The target is an aminoglycoside phosphotransferase domain-containing protein from an unclassified Paenibacillus.

Target sequence: MKVDSLIGEIKRAYQINIENIELHREMIGKVYYLQNQEQKYMFKIYRNFKSDDALQTVQILDYLKANSYPAVSVVRTIENDSHIMLSSQDGSCVGMLYDYVEGAMPQVKIEAESIGNQIAELHNLMKLYPNKLINRTKVDYIDGYISNMRELHFDPEKILELKQ

Starting minibinder sequence: SKEPENQLFDLIKLYKKVETPESKQIAINAAEKLRDEVKKDPDRKSPKMRLIMDITLDILERLYNQ

Modelled complex:
């Protein structure tokens, strides 16, 4: 997707001014840094197979904010959706806009005592998380790919071996 | 195209068995090699090769953040 098309989609969906856009990261999905004179944002594009992970992230962030843990905020569209659907050469993708909050990203990990307290608080809050988490263990993460592998005619004997 | 598929299955087996810094580095090396090979493949935009890349990149992210 071209950057000009991306800007147009974001402006339409969120009704925000975008004066600067910068690609920040490109490995698994793209992360863009957006800003105007009033505010800074981060926009993350999730590959389609990661859409359930993206939606779970919204639920976790909402839970953490409800419990006064300092977490990034998901910005909602004007129609109150947590995400937008984008088209790419590889099919549809999920896009999410986040408020940039100074000190709320990994950068707040610099001071050892402050980071230790934040990590401990996060662990305690996640122990109390009331919803089912997507299992991200090494064994279970493959289950999310198995149907796609079958559809694309990967070797069925090797797929079977992945389960054990 | 069979070789990248076989490398992916081998990579997944390596990843499942990561328990030590040494086995982690072996898995990283294998994943980086497969990523680089798929990037150079003339068929890299086919649905099958894109899925191979997606899984490889997911493994790399998990290994880097472990």
């Amino acid at each position: 997707m071209k950057v000009d098309s991306l800007i147009g989609e974001i402006k339409r969906a969120y009704q925000i001014n975008i004066e600067n856009i910068e690609l920040h990261r490109e490995m698994i999905g793209k992360v863009y840094y957006l800003q105007n004179q009033e505010q800074k944002y981060m926009f993350k594009i999730y590959r389609n197979f990661k859409s359930d992970d993206a939606l779970q992230t919204v639920q976790i962030l909402d839970y953490l904010k409800a419990n006064s843990y300092p977490a990034v905020s998901v910005v909602r569209t004007i129609e109150n959706d947590s995400h937008i659907m984008l088209s790419s050469q590889d099919g549809s993708c999920v896009g999410m806009l986040y408020d940039y909050v100074e000190g709320a990203m990994p950068q707040v990990k610099i001071e050892a005592e402050s980071i230790g307290n934040q990590i401990a608080e996060l662990h305690n809050l996640m122990k109390l998380y009331p919803n089912k988490l997507i299992n991200r263990t090494k064994v279970d993460y493959i289950d999310g790919y198995i149907s796609n592998m079958r559809e694309l005619h990967f070797d069925p004997e090797k797929i079977l071996e992945l389960k054990q | 195209s069979k070789e990248p598929e076989n490398q992916l299955f081998d990579l997944i087996k390596l990843y499942k068995k990561v328990e030590t810094p040494e086995s982690k580095q072996i898995a990283i090396n294998a994943a980086e090699k497969l990523r680089d090979e798929v990037k150079k493949d003339p068929d890299r935009k086919s649905p099958k090769m894109r899925l191979i890349m997606d899984i490889t990149l997911d493994i790399l992210e998990r290994l880097y953040n472990q």

All structures and binding effects described here are predicted by computation, and none has been measured.

## Variant 1: F9M + K48R + D58E

With F9M + K48R + D58E, the binder is predicted to bind worse than the starting design. Originally, F9 in its first helix nestles among target F154, K158, I159 and L162. In its third helix, K48 leans on target F154, while D58 forms a salt bridge with target K50 and a hydrogen bond with target Y145. The variant cannot be placed reliably on the target, so the responsible edit is unknown.

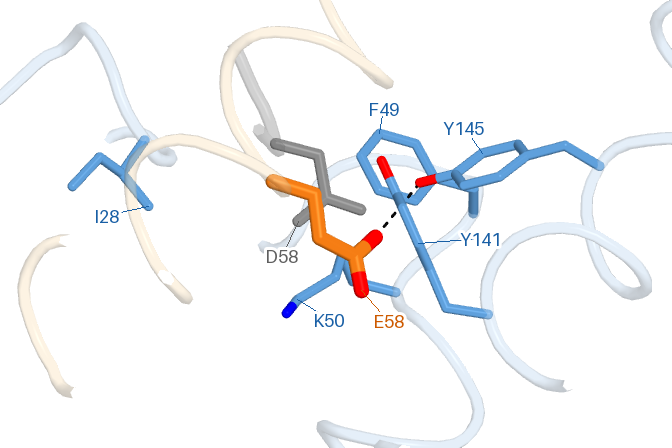
D58E is shown near target I28, F49, K50, Y141 and Y145, with the old side chain gray, the new one orange and target residues blue. Only one of the repeated predictions is pictured each time, with dashes for its possible hydrogen bonds; the description keeps to bonds found in a majority of the models.

## Variant 2: F9H + E61M

F9H + E61M is expected to be a weaker binder than the starting design. The edits replace the same phenylalanine and a third-helix glutamate that touches target I28. No dependable binding geometry emerges, but polar histidine plausibly suits the largely hydrophobic site around target F154, I159 and L162 less well than phenylalanine.

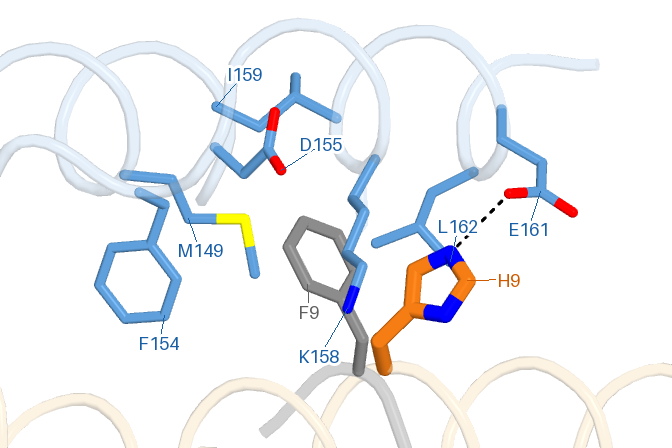
F9H is shown with target M149, F154, K158, I159 and L162.

## Variant 3: I52V + R62E

The pair I52V + R62E is predicted to bind more tightly, and becomes the best design so far. In the third helix, V52 keeps the isoleucine's contact with target F154. R62 places a positive charge near target K50, whereas E62 forms a salt bridge with that lysine and a hydrogen bond with target Y141. The binder also resettles, bringing F9 and I12 against target M149. Turning repulsion into attraction is a likely benefit, although neither edit is tested alone.

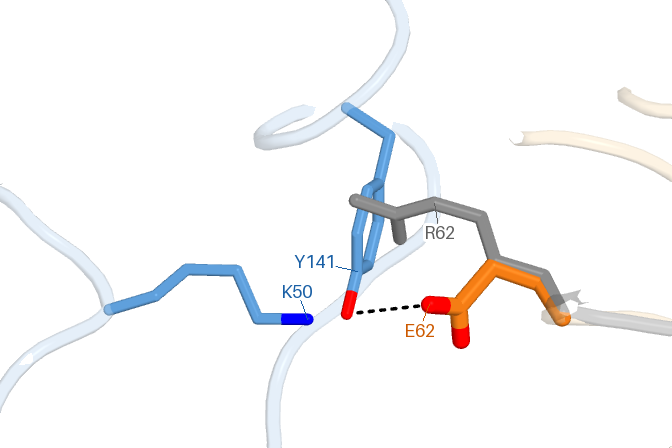
R62E is shown with target K50 and Y141, the old binder overlaid on the new pose.

## Variant 4: N6W + I12K + N65S

Predicted binding is far worse with N6W + I12K + N65S. In the best design so far, N6 hydrogen-bonds to target K158, N65 touches target Q107, and I12 in the first helix sits among target I142, Y145, M149 and L162. The variant has no trustworthy placement. Burying a charged lysine in that hydrophobic patch would be costly, which makes I12K a reasonable suspect.

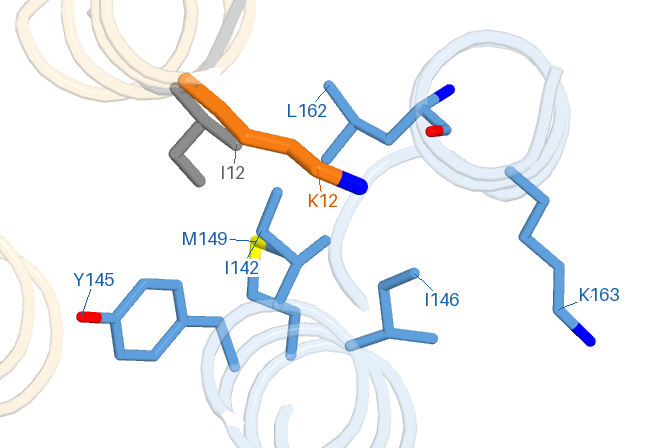
I12K is shown with target I142, Y145, M149 and L162, the variant overlaid on the earlier design's pose.

## Variant 5: Y15W + D58N

Y15W + D58N is predicted to bind more weakly than the best design so far. In the first helix, W15 keeps the tyrosine's contacts with target K138 and I142, reaches target Y141, and hydrogen-bonds through its backbone to target K138. Meanwhile, D58, now paired with target R25 and R47 and hydrogen-bonded to target Y145, becomes a neutral asparagine that trades those bonds for a hydrogen bond to target K50. Losing the charge may outweigh anything the larger ring adds.

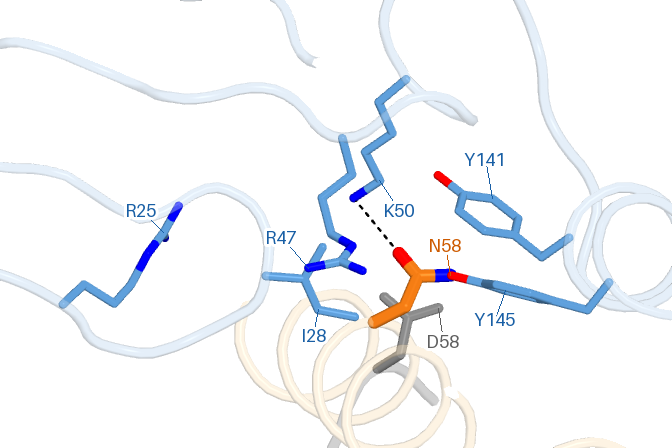
D58N is shown with target R25, R47, K50, Y141 and Y145.

## Variant 6: K48R + L51M

K48R + L51M leaves predicted binding about the same. Like the lysine, R48 touches target F154 and hydrogen-bonds to the backbone of target H153. In a slightly different arrangement of third-helix contacts, M51 keeps target N148, L152 and F154 and gains target F49, but leaves target M27, I28 and M149. These conservative exchanges seem tolerated, though neither is carried forward.

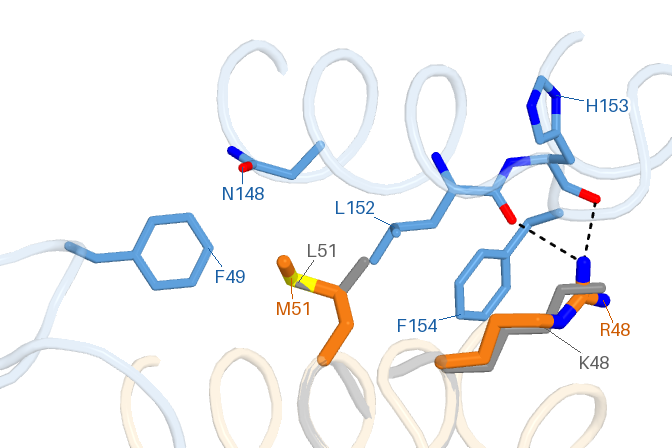
L51M and K48R are shown with target F49, N148, L152, H153 and F154, the old binder overlaid on the new pose.

## Variant 7: K16E + R50E + I59V

The combination K16E + R50E + I59V is expected to be a much weaker binder. Before the edits, K16 in the first helix hydrogen-bonds to the backbone of target L162 and Q164. In the third helix, R50 pairs with target E26 and I59 rests against target Y145. The variant's placement is too uncertain to interpret, but reversing the charge at binder position 50 could create repulsion from target E26.

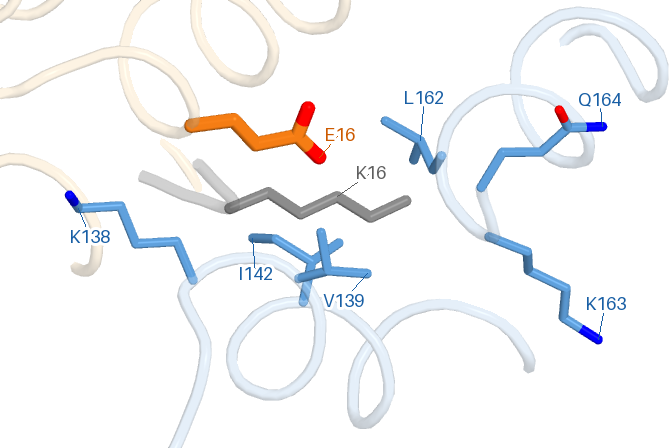
K16E is shown with target K138, I142, L162 and Q164.

## Variant 8: Y15F + D58H

Y15F + D58H is predicted to bind worse than the best design so far. F15 stays beside target K138 but loses target I142. H58 preserves the hydrogen bond to target Y145 and lies among the target's aromatic rings, yet lacks the aspartate's salt bridges to target R25 and R47. As the binder moves, F9 and I12 also leave target M149. Together with the D58N variant, this suggests that hydrogen bonding cannot replace the negative charge.

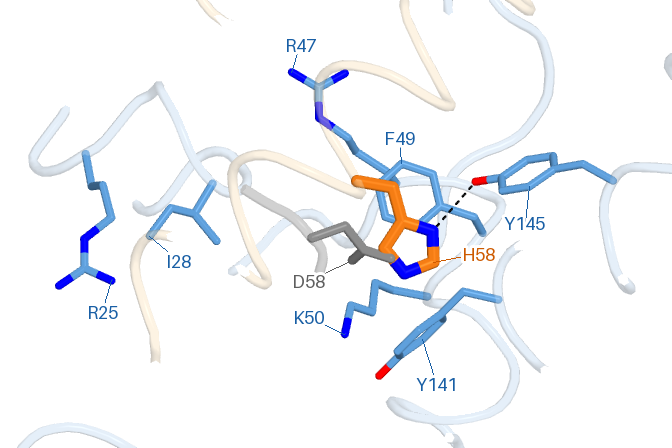
D58H is shown with target R25, R47, F49, Y141 and Y145.

## Variant 9: Y15F + K16A

Y15F + K16A is expected to bind about as well as the best design so far, and is not kept. Here, with the binder repositioned, F15 contacts target Y141 and Y145 as well as K138 and I142. A16 gives up the lysine's hydrogen bonds to the target backbone and only grazes the surface. Broader aromatic contact may offset that loss, or the bonds may contribute little.

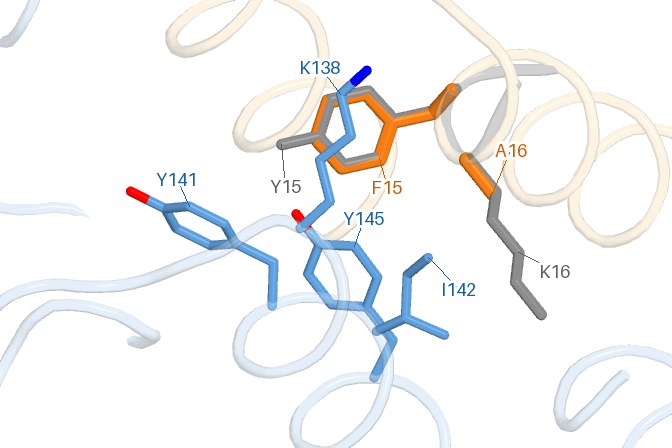
Y15F and K16A are shown with target K138, Y141, I142 and Y145, the old binder overlaid on the new pose.

## Variant 10: Y15W + K16A + L57E

Y15W + K16A + L57E is expected to be a stronger binder, and all three edits enter the best design so far. W15 spreads across target K138, Y141, I142 and Y145, while A16 again makes little contact. In the third helix, L57 touches target H24, whereas E57 just brushes target I28. The binder reorients, with R50 switching from target E26 to D90 and D54 pairing with target R47.

The difference from Y15F + K16A points to the larger ring, E57 or both. The result also supports D58N as the liability in the earlier tryptophan variant.

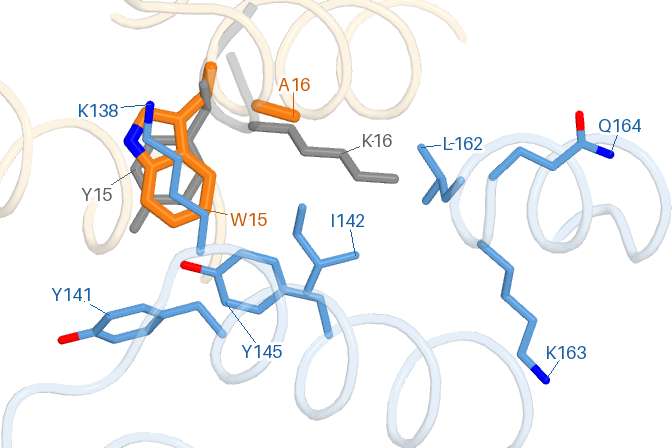
Y15W and K16A are shown with target K138, Y141, I142, Y145, L162 and Q164.

## Variant 11: I12V + K48E + E57D

Little changes in predicted binding with I12V + K48E + E57D, and the edits are dropped. The smaller V12 retains target I142 and L162 but no longer reaches target Y145 or M149. Binder L8 and I55 pick up target M149, perhaps compensating. E48 still touches target F154 without the lysine's hydrogen bond to target H153, and D57 rests against target I28. A positive charge at binder position 48 thus appears dispensable.

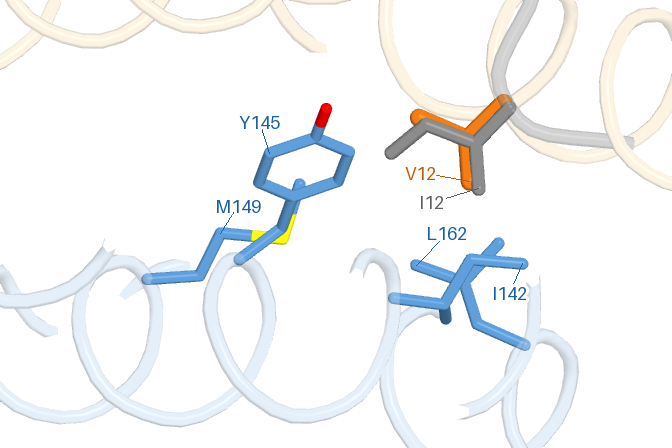
I12V is shown with target I142, Y145, M149 and L162.

## Variant 12: E5S + K39M

The variant E5S + K39M is predicted to bind about equally well, so the best design so far stands. Early in the first helix, S5 keeps the glutamate's contact with target F154 but loses its hydrogen bond to the backbone of target D155, which seems to matter little. Binder position 39, in the second helix, has no persistent target contact as either residue.

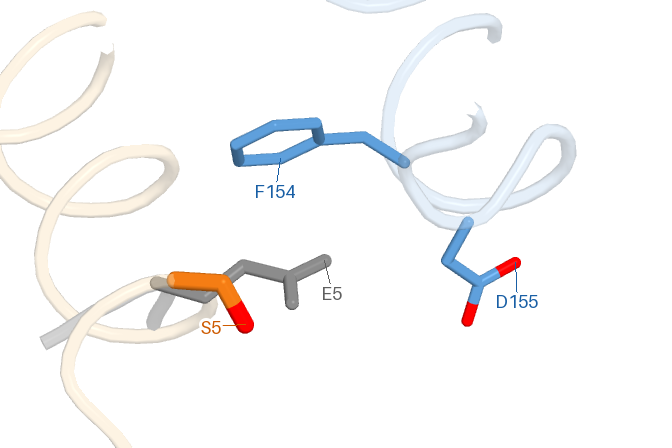
E5S is shown with target F154 and D155.

## Variant 13: I55P + E61S + E62F

I55P + E61S + E62F is predicted to bind more weakly. I55 lies against target F49 and Y145, whereas P55 loses F49, touches target N148 and may distort the third helix, since proline lacks a backbone NH. S61 gives up the salt bridge that E61 now makes with target K50. F62 still touches target Y141 but cannot hydrogen-bond to it. The binder also shifts, and any of these changes could contribute.

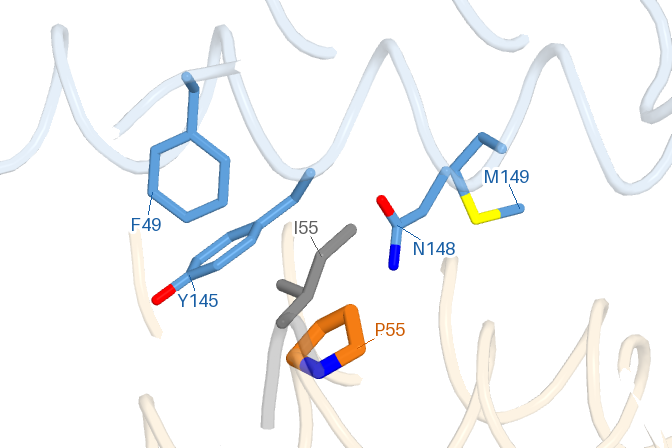
I55P is shown with target F49, Y145, N148 and M149.

## Variant 14: E5D + I55M

With E5D + I55M, the design is predicted to bind far worse. D5 loses the hydrogen bond to target D155, but so does S5 without apparent cost. M55 keeps target Y145 and exchanges target F49 for M149, while binder D58 loses its close packing with target Y145. Flexible methionine may fit this aromatic surface less well than branched isoleucine, although the contacts do not explain so large a drop.

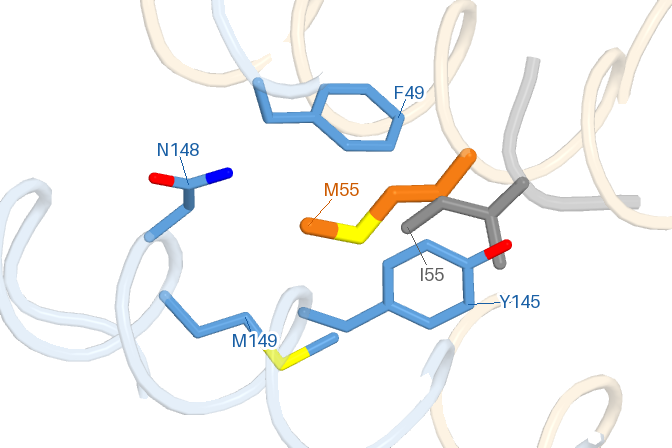
I55M is shown with target F49, Y145, N148 and M149.

## Variant 15: I12F + R50M

I12F + R50M is expected to be a much weaker binder than the best design so far. F12 touches the same target residues as the isoleucine, but the binder is displaced, perhaps to accommodate the ring. M50 cannot form the arginine's salt bridge with target D90 and lies against target E26 instead. Crowding, the lost charge or both could be responsible.

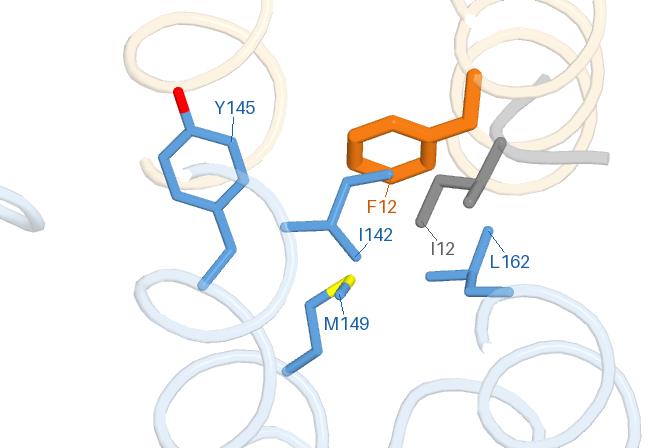
I12F is shown with target I142, Y145, M149 and L162.

## Variant 16: E5Y + P47D

Predicted binding is essentially unchanged by E5Y + P47D, and neither edit is kept. Y5 maintains the contact with target F154, and D47 in the third helix touches target L152 as the proline does. The binder moves so that R50 pairs with target E26 instead of D90, suggesting that either acidic partner can serve.

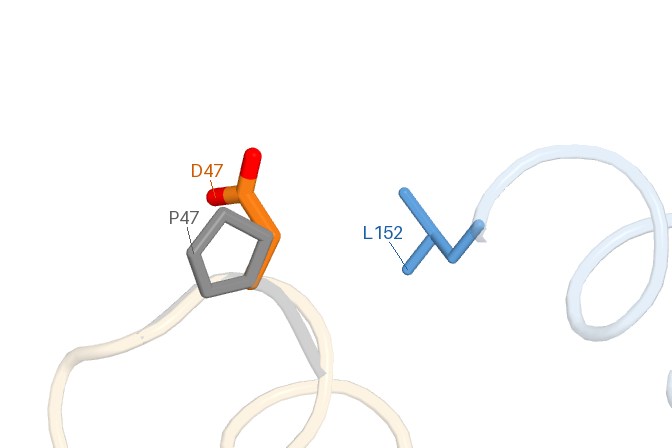
P47D is shown with target L152, the old binder overlaid on the new pose.

## Variant 17: E5I + E62Q

E5I + E62Q is predicted to bind better, and both edits are kept. I5 sets a hydrophobic side chain against target F154 in place of a charged one. By this stage E62 lies near target D53, a like charge, and E61 is the partner of target K50. Neutral Q62 removes that apparent repulsion while preserving the hydrogen bond and packing with target Y141. Either edit, or both, may account for the gain.

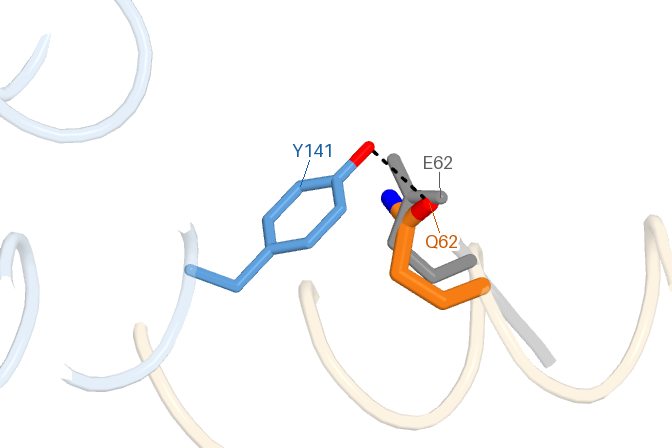
E62Q is shown with target Y141.

## What the target favors

The best design overall carries E5I + Y15W + K16A + I52V + L57E + R62Q. It has a confidently modelled interface and is predicted to bind far more tightly than the starting design.

Final sequence: SKEPINQLFDLIKLWAKVETPESKQIAINAAEKLRDEVKKDPDRKSPKMRLVMDITEDILEQLYNQ

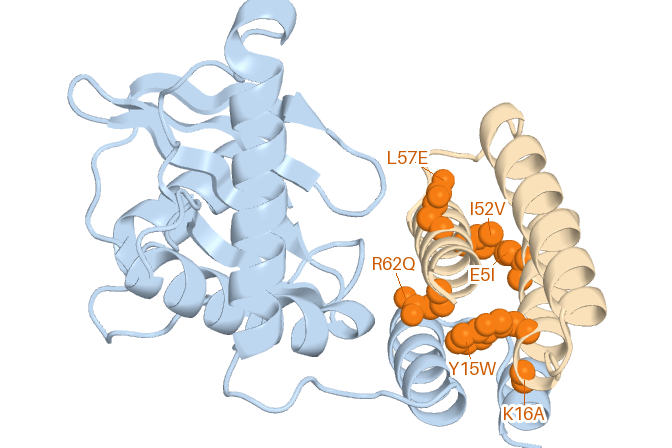
The final complex is shown with the target pale blue, the binder pale orange and side chains that differ from the start as orange spheres.

The predictions favor a hydrophobic face shared between the binder's first and third helices, though each preference is inferred from combined edits. Binder F9 and a modest aliphatic residue at 12 cover the patch around target M149 and L162, and a large aromatic at 15 spans target K138, Y141, I142 and Y145. Binder I5, L51 and V52 gather around target F154, while I55 and I59 meet target Y145.

Around this face, the predictions favor matched charges: binder R50 near target D90 or E26, D54 near target R47, and D58 and E61 near target K50. Binder position 62 does best with neutral glutamine, which bonds to target Y141 without repelling target K50 or D53. Binder positions 5 and 48 accept varied side chains.

The changes to avoid are those seen only in variants predicted to bind worse: replacing binder F9, R50 or D58, placing lysine or phenylalanine at 12, and placing proline or methionine at 55.